# Tuning a minibinder against a Prosopis TPD1-like protein

The target was TPD1 protein homolog 1-like from the plant genus Prosopis, and the sequence used may represent a single domain of it. The site was a face of β-strands and their adjoining loops, where threonines and asparagines mix with hydrophobic side chains.

Target sequence: MAIAALVLQGGENFQEMVKVKGDLACSSDFVNANTTGPVGTLPSGTPVFFVTITNICPSNCRISNLYLKCESFTSEIPISPNVFRRVGPNDCLVNDGLPIGIGNVVTFEYAHPHIFNLSVLSLRCLS

The starting 87-residue minibinder: NDEEEEFFNKLKIAVPIAVTDLYTSVKQELMSADPKEEKDLEKKEKKVLKLLEELKEDVDIEKLIEIIAKAVALDPDVAEEVAEALQ

A model of the two together, with the target as the first chain:
Amino acid sequence: MAIAALVLQGGENFQEMVKVKGDLACSSDFVNANTTGPVGTLPSGTPVFFVTITNICPSNCRISNLYLKCESFTSEIPISPNVFRRVGPNDCLVNDGLPIGIGNVVTFEYAHPHIFNLSVLSLRCLS
Amino acid sequence: NDEEEEFFNKLKIAVPIAVTDLYTSVKQELMSADPKEEKDLEKKEKKVLKLLEELKEDVDIEKLIEIIAKAVALDPDVAEEVAEALQ
Repeated sequence: MAIAALVLQGGENFQEMVKVKGDLACSSDFVNANTTGPVGTLPSGTPVFFVTITNICPSNCRISNLYLKCESFTSEIPISPNVFRRVGPNDCLVNDGLPIGIGNVVTFEYAHPHIFNLSVLSLRCLS
Repeated sequence: NDEEEEFFNKLKIAVPIAVTDLYTSVKQELMSADPKEEKDLEKKEKKVLKLLEELKEDVDIEKLIEIIAKAVALDPDVAEEVAEALQ
């Protein structure tokens, strides 16, 4: 009760947090999606980029059904579909939608002439 | 207790980030490495990749400390990065 009241008061000052029923303010900020590179080059000349997706939830929540905005993602090298795959025009599924525990890392590499700016599209927070 | 769990959660976040930074740094060094540096960097890359693979699954505190120790042995800057994240 007291913690919930404090969250509501804070929300009035910064109306950017939406409290989700059953979750502790599930937020895209609980996912760190980082792309680094180039970390290599294919014989074709295509650069290779390294992607890290980490659950950084401060309240020890698990994250499932994680989708990223991925533009028209494609890769010259294959990526395991269970790790990362495109499911729509700007919609990529991470870890086959399965829960990612706090601090757990999903990693993969892709090869494409240009970097993709991957950001969270949607997620679900599980306790 | 709550303080131990909070510390553990901070480590669970800080360590994967630090190990990832180390891995990408090594990969980028390899792209510009001289032949005499290349073999040592490849060994370092493989060791760091193994640490990342271990972090793909839930780890207890003992394993997390072991991973930190191994990462620091490969690059002492990891200790500073983790320490800053804990502040």

The binder laid helix 1 across this face, from target Ile102 at one end, over Phe50, to Val39 at the other. The end of helix 2 and the following loop sat beside target Asn104, Val105 and Thr107.

All structures were predicted, and every effect on binding was computed from them rather than measured. Each trial was built on the best design so far, called the reference, and compared with it. Mutations always refer to the binder.

## Helix 1 at target Phe50

Carrying Tyr23Trp in trial 1, the binder was predicted to bind far worse than the reference. Tyr23, on helix 1, had rested against target Phe50, but the variant could not be placed reliably on the target. Tryptophan keeps the aromatic character while adding a second ring and losing the hydroxyl, so it may have been too bulky for the space.

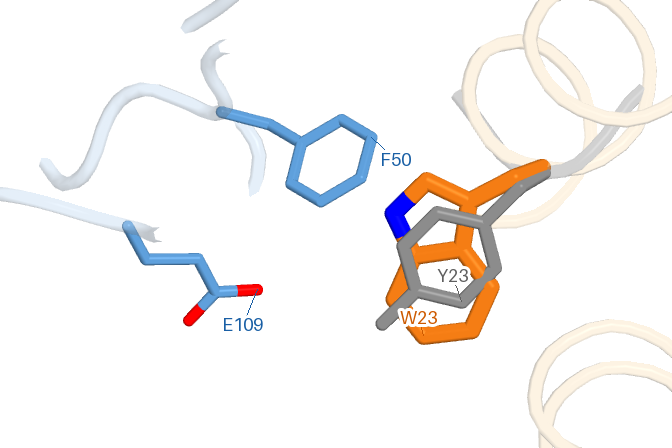
Tyr23Trp laid onto the reference pose near target Phe50 and Glu109, with the old side chain in gray, the new one in orange and target residues in blue. Throughout, dashed lines are the polar contacts of just the one model drawn; the text counts only contacts that most of the models share.

In trial 2 the binder was changed by Ile13Thr/Tyr23Trp/Glu57Gln, and predicted binding was impaired. Ile13 on helix 1 had lain against target Ile56 and Ile102, a greasy patch that should suit threonine less, while Glu57 in the loop only grazed target Asn104. Again no dependable complex emerged. Tyr23Trp had been harmful enough alone that this result said little about its companions.

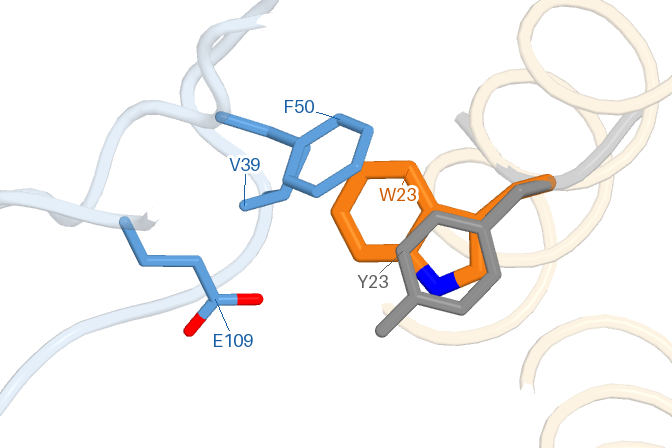
Tyr23Trp from trial 2, overlaid on the reference pose with target Val39, Phe50 and Glu109.

## The end of helix 2 and its loop

The Asp58Ser variant of trial 3 was judged equivalent to the reference in predicted binding. Serine kept the hydrogen bond that this loop position made to target Asn104, and the backbone of binder Glu57 gained one to the same residue. A small, neutral polar group apparently served as well as a carboxylate in this design.

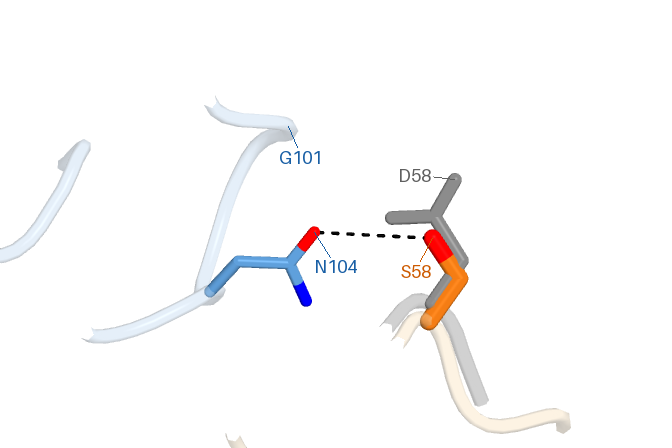
Asp58Ser with target Gly101 and Asn104.

Trial 4 placed Glu57Leu in the same loop, which left predicted binding as it was. Leucine, like glutamate, only brushed target Asn104. The binder shifted on the target and its Thr20 came against target Phe50, with no net benefit. A hydrophobic side chain probably had little to bury itself against at position 57.

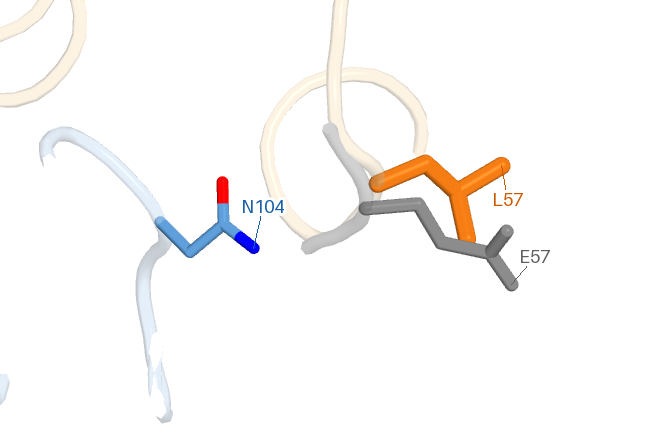
Glu57Leu beside target Asn104.

When introduced in trial 5, Lys56Asn impaired predicted binding. Lys56, at the end of helix 2, had leaned on target Thr107 and hydrogen-bonded to it. With asparagine, the binder's placement became uncertain. Lysine offers a long aliphatic stem with a charged tip, and the loss of reach, charge or both could have been responsible.

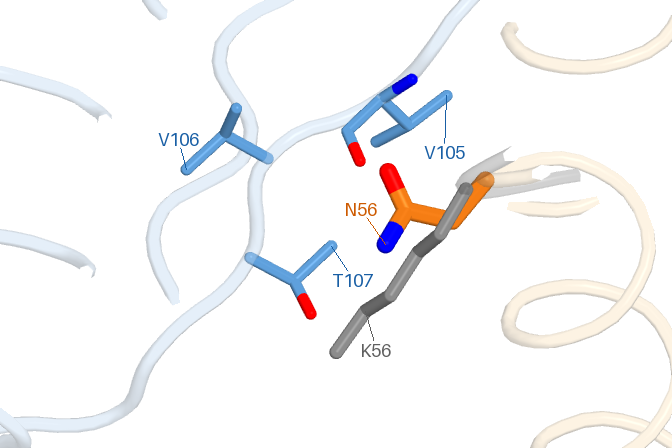
Lys56Asn superimposed on the reference pose, with target Val105, Val106 and Thr107.

## Helices 1 and 2 across the strands

Trial 6 set Tyr23Gln against the reference, and the variant was predicted to bind more weakly. The model gave no trustworthy arrangement to examine. Glutamine can form hydrogen bonds but has no ring to lay against target Phe50. Together with the tryptophan result, this suggested that the spot favored an aromatic group of about tyrosine's size.

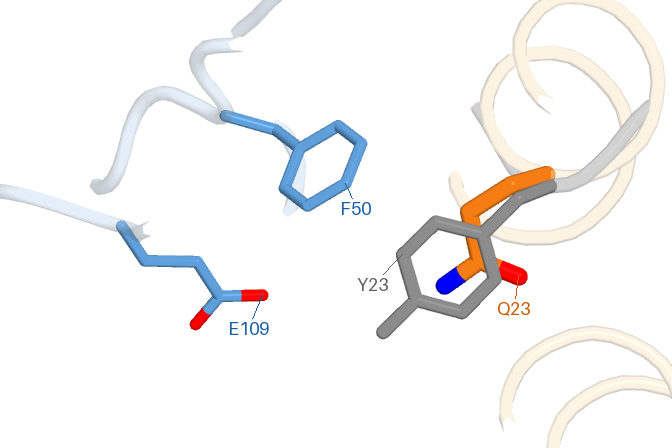
Tyr23Gln overlaid on the reference pose near target Phe50 and Glu109.

With Lys27Asp/Leu55Gln/Lys56Ile in trial 7, the binder was expected to bind far worse, and its position on the target was unresolved. Lys27 on helix 1 had touched target Val39 and formed a salt bridge with target Glu109, so aspartate would put like charges near each other. Leu55 on helix 2 had made a backbone-to-backbone hydrogen bond with target Val105, which a side-chain swap would disturb only indirectly. Isoleucine could not reproduce the bond from Lys56 to target Thr107. The charge reversal was a plausible culprit, but it was not isolated.

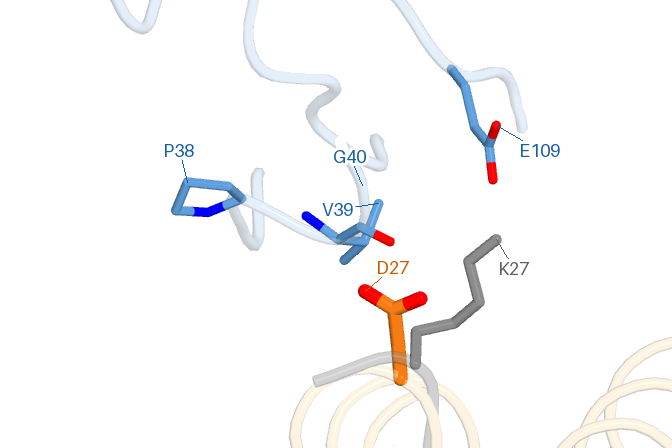
Lys27Asp placed on the reference pose, with target Pro38, Val39, Gly40 and Glu109.

Trial 8 changed the binder by Pro16Val, and a large enhancement of predicted binding followed. Pro16, within helix 1, had contacted target Gly103 and Val105, whereas valine rested on Val105 only. Binder Lys12 now lay against target Gly103 and hydrogen-bonded to Asn104, and binder Tyr23 gained a hydrogen bond to target Glu109. Binder Ile13 lost touch with target Ile102.

Proline lacks the amide hydrogen that a regular helix needs. Replacing it may have let helix 1 settle better along the site while keeping a compact hydrophobic group at the interface, which would explain contacts changing well away from the mutation. This variant became the reference.

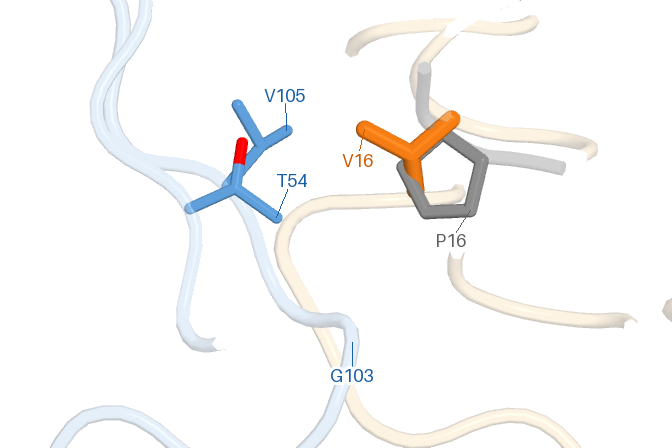
Pro16Val with target Thr54, Gly103 and Val105.

In trial 9, Asn9Phe/Lys27Ile/Lys56Glu was judged far worse in predicted binding, with no credible complex. Asn9, early in helix 1, had sat against target Ile102, where phenylalanine would need much more room. Isoleucine at 27 could not form the salt bridge to target Glu109. Glutamate reversed the charge of Lys56, which in this reference lay along target Val105 and Thr107. As in trial 7, both lysines were lost together, so the blame could not be divided.

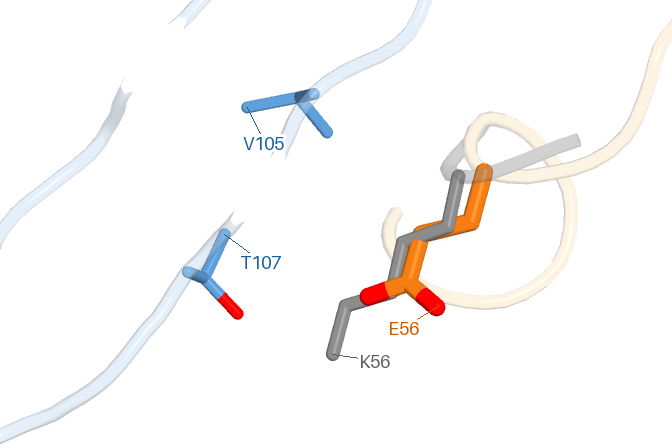
Lys56Glu laid onto the reference pose beside target Val105 and Thr107.

## The edges of the interface and the outer surface

Trial 10 made Lys63Glu on helix 3, leaving predicted binding essentially unchanged. Neither residue had a persistent contact with the target, which probably explained why a charge reversal was tolerated. Elsewhere, binder Thr24 traded its contact with target Phe50 for a hydrogen bond to target Thr36.

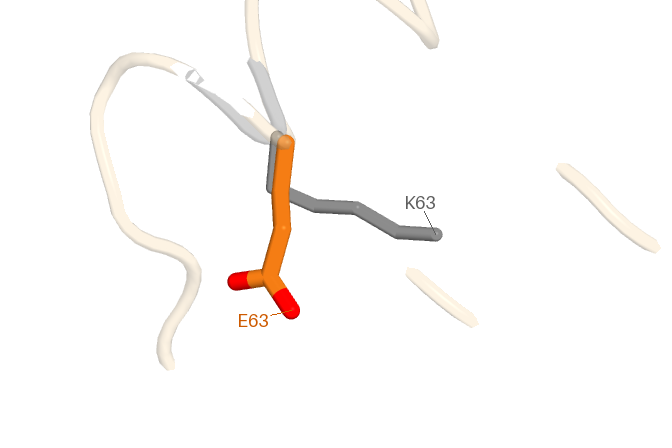
Lys63Glu, with no target residue near enough to be drawn.

Introduced in trial 11, Lys27Arg improved predicted binding. Arginine preserved both the contact with target Val39 and the salt bridge to Glu109, and it added a hydrogen bond to the backbone of Val39. Its guanidinium group has several donors, which likely let it serve the carboxylate and the backbone at once. Farther away, binder Glu5 gained a hydrogen bond to target Asn60, and binder Thr24 left target Phe50. The reference now carried Pro16Val/Lys27Arg.

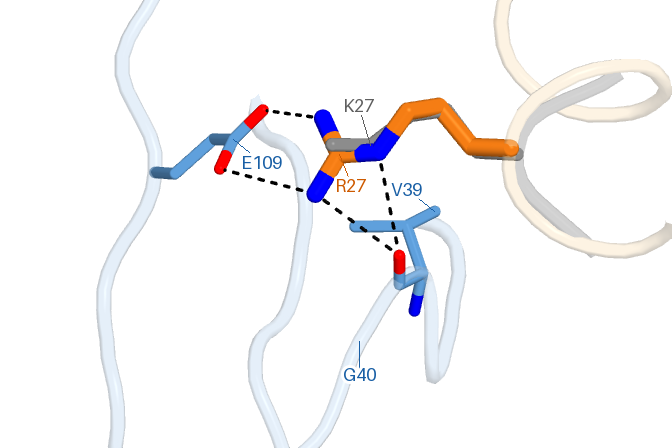
Lys27Arg with target Val39, Gly40 and Glu109.

Trial 12 compared Lys56Arg with this reference, and the two were predicted to bind about the same. Position 56 gave up its contacts with target Val105 and Thr107 and made a backbone hydrogen bond to Asn104 instead. Binder Leu52 also left Thr107, while binder Asp58 gained a salt bridge with target Arg62. The bond to Thr107 was therefore replaceable. Given the asparagine result, a long, basic side chain seemed to matter more than any particular partner.

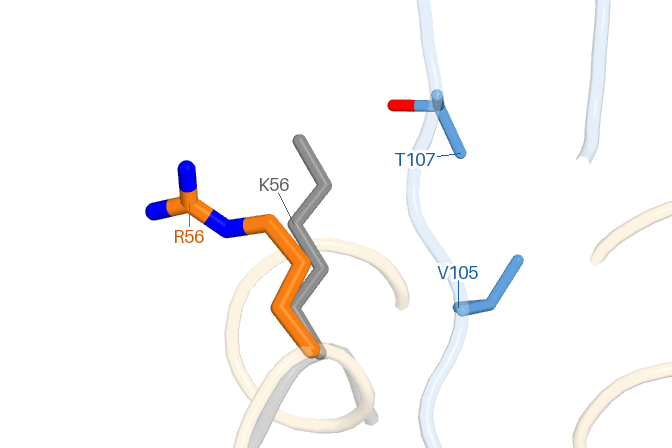
Lys56Arg near target Val105 and Thr107.

Carrying Lys39Glu in trial 13, the binder was expected to bind like the reference. This helix 2 position stayed out of steady contact with the target before and after, so its charge presumably had little to act on.

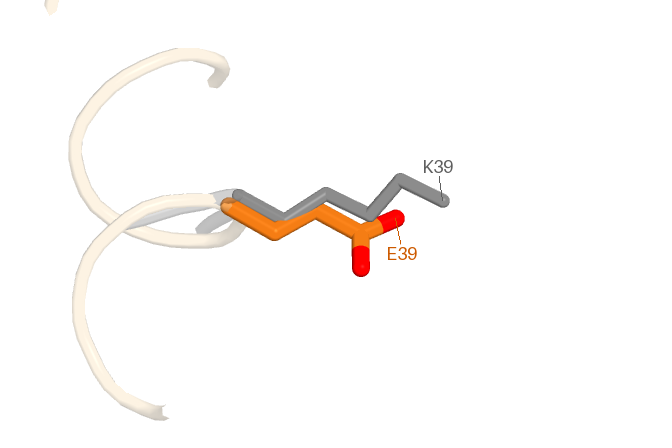
Lys39Glu, which has no target residue close enough to show.

Trial 14 brought Glu57Tyr to the loop, with no net effect on predicted binding. Despite its size, tyrosine merely skimmed target Asn104, as glutamate had. Like leucine earlier, it appeared to find no surface to use.

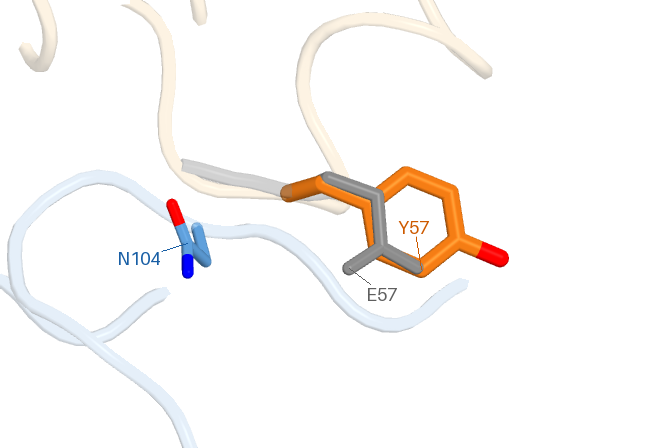
Glu57Tyr next to target Asn104.

## The start of helix 1 and the contacts around target Asn104

The Asn9Lys/Lys12Ser/Asp58Ser variant of trial 15 was judged far worse in predicted binding. The binder shifted, and position 9 moved from target Ile102 to target Pro58. Lys12 had rested on target Gly103 and hydrogen-bonded to Asn104, but the short serine hardly reached Gly103. Binder position 58 also lost its hydrogen bond to Asn104. Binder Thr24 picked up target Val39, and binder Leu52 lost target Thr107.

Asp58Ser had been tolerated alone in the starting design, which cast suspicion on the helix 1 mutations or on the combination. Loosening the hold on Asn104 from two sides at once may have been costly.

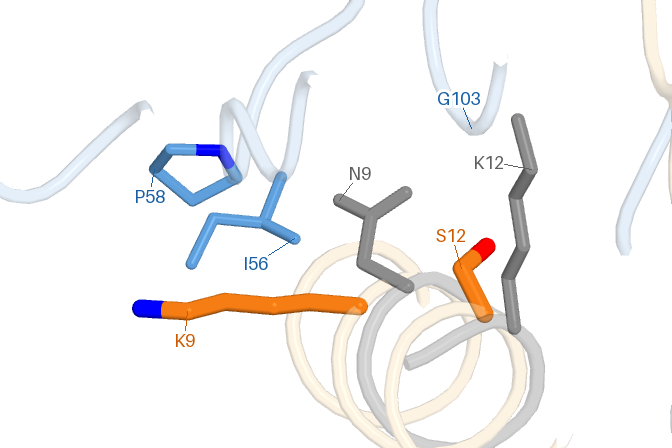
Asn9Lys and Lys12Ser near target Ile56, Pro58 and Gly103, with the old binder laid onto the new pose.

Trial 16 put Glu5Asn near the start of helix 1 and left predicted binding where it was. The hydrogen bond to target Asn60 disappeared, while binder Lys12 gained one to the backbone of target Gly103. Either the peripheral bond was worth little or the new one made up for it.

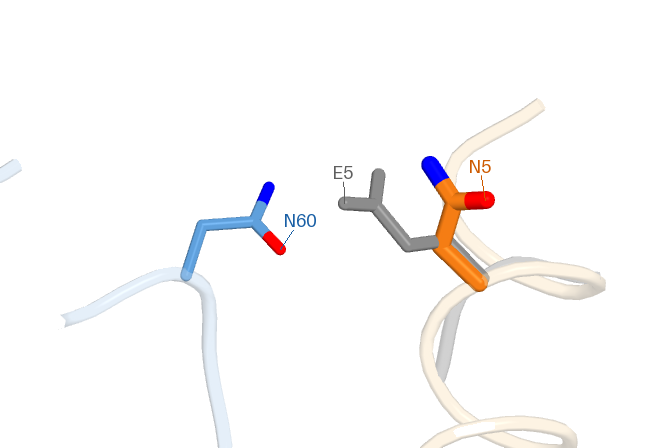
Glu5Asn with target Asn60.

When introduced alone in trial 17, Glu57Gln had no appreciable effect on predicted binding. Glutamine kept the same glancing contact with target Asn104. The negative charge seemed dispensable, making this mutation an unlikely cause of the loss in trial 2.

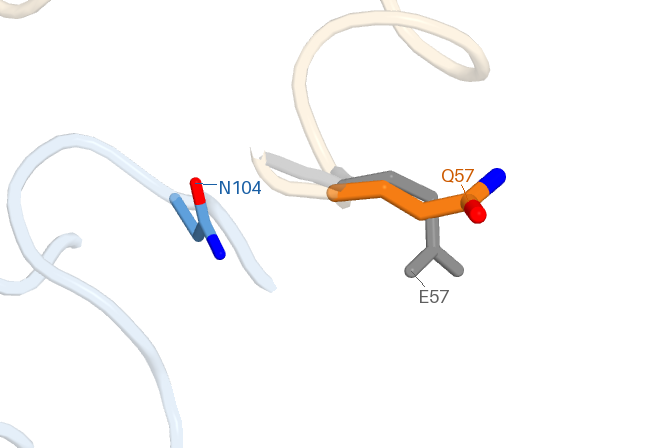
Glu57Gln alongside target Asn104.

Trial 18 set Thr20Ile/Lys56Arg/Glu57Tyr against the reference, and the variant was predicted to bind more tightly. Ile20, on helix 1, kept threonine's contact with target Thr52. Arg56 left target Val105 and Thr107 to hydrogen-bond with Asn95, and the backbone of Tyr57 bonded to target Asn104. Binder Ile13 regained target Ile102, and binder Val16 added target Thr54 and Gly103. In exchange, binder Lys12 lost target Gly103 and Asn104, and binder Gln28 lost a hydrogen bond to the backbone of target Pro38.

Isoleucine is β-branched like threonine but nonpolar, so it may have seated the helix more snugly. Lys56Arg and Glu57Tyr had each been neutral alone, but Thr20Ile was never tried by itself, and the gain could have required the combination. All three were kept.

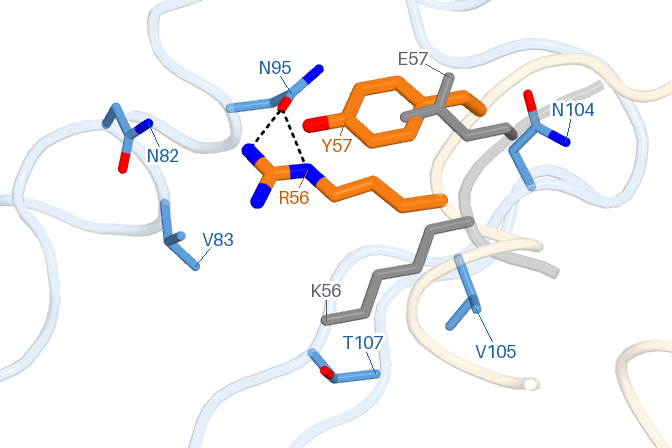
Lys56Arg and Glu57Tyr with target Asn82, Val83, Asn95, Asn104, Val105 and Thr107.

## The whole interface

The best design carried Pro16Val/Thr20Ile/Lys27Arg/Lys56Arg/Glu57Tyr. It was predicted to bind far better than the starting binder, with a confidently modelled interface.

Final sequence: NDEEEEFFNKLKIAVVIAVIDLYTSVRQELMSADPKEEKDLEKKEKKVLKLLEELRYDVDIEKLIEIIAKAVALDPDVAEEVAEALQ

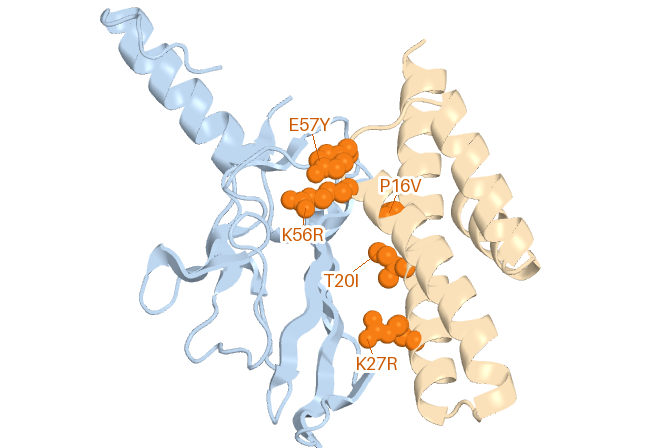
The final complex, with the target in pale blue, the binder in pale orange and side chains that differ from the start as orange spheres.

The predictions favored a proline-free helix 1 presenting a largely hydrophobic stripe. Binder Ile13 met target Ile56 and Ile102, Val16 covered Thr54, Gly103 and Val105, Ile20 met Thr52, and Met31, never varied, lay over Pro38 to Gly40. Position 23 favored tyrosine against target Phe50, and position 27 favored arginine, which engaged both target Glu109 and the Val39 backbone.

Beside that helix, binder residues 55, 57 and 58 held target Asn104 through backbone hydrogen bonds, with Leu55 also bonding to target Val105 and Asp58 pairing with target Arg62. Position 56 favored a long, basic side chain. Position 57 accepted every side chain tried alone, and positions 5, 39 and 63 tolerated their substitutions.

The predictions argued against proline at 16, tryptophan or glutamine at 23, and asparagine at 56. On the less certain evidence of combined mutations, they also discouraged removing the positive charges at 27 and 56 together, or changing positions 9, 12 and 58 at once around the target's Ile102 to Asn104 segment.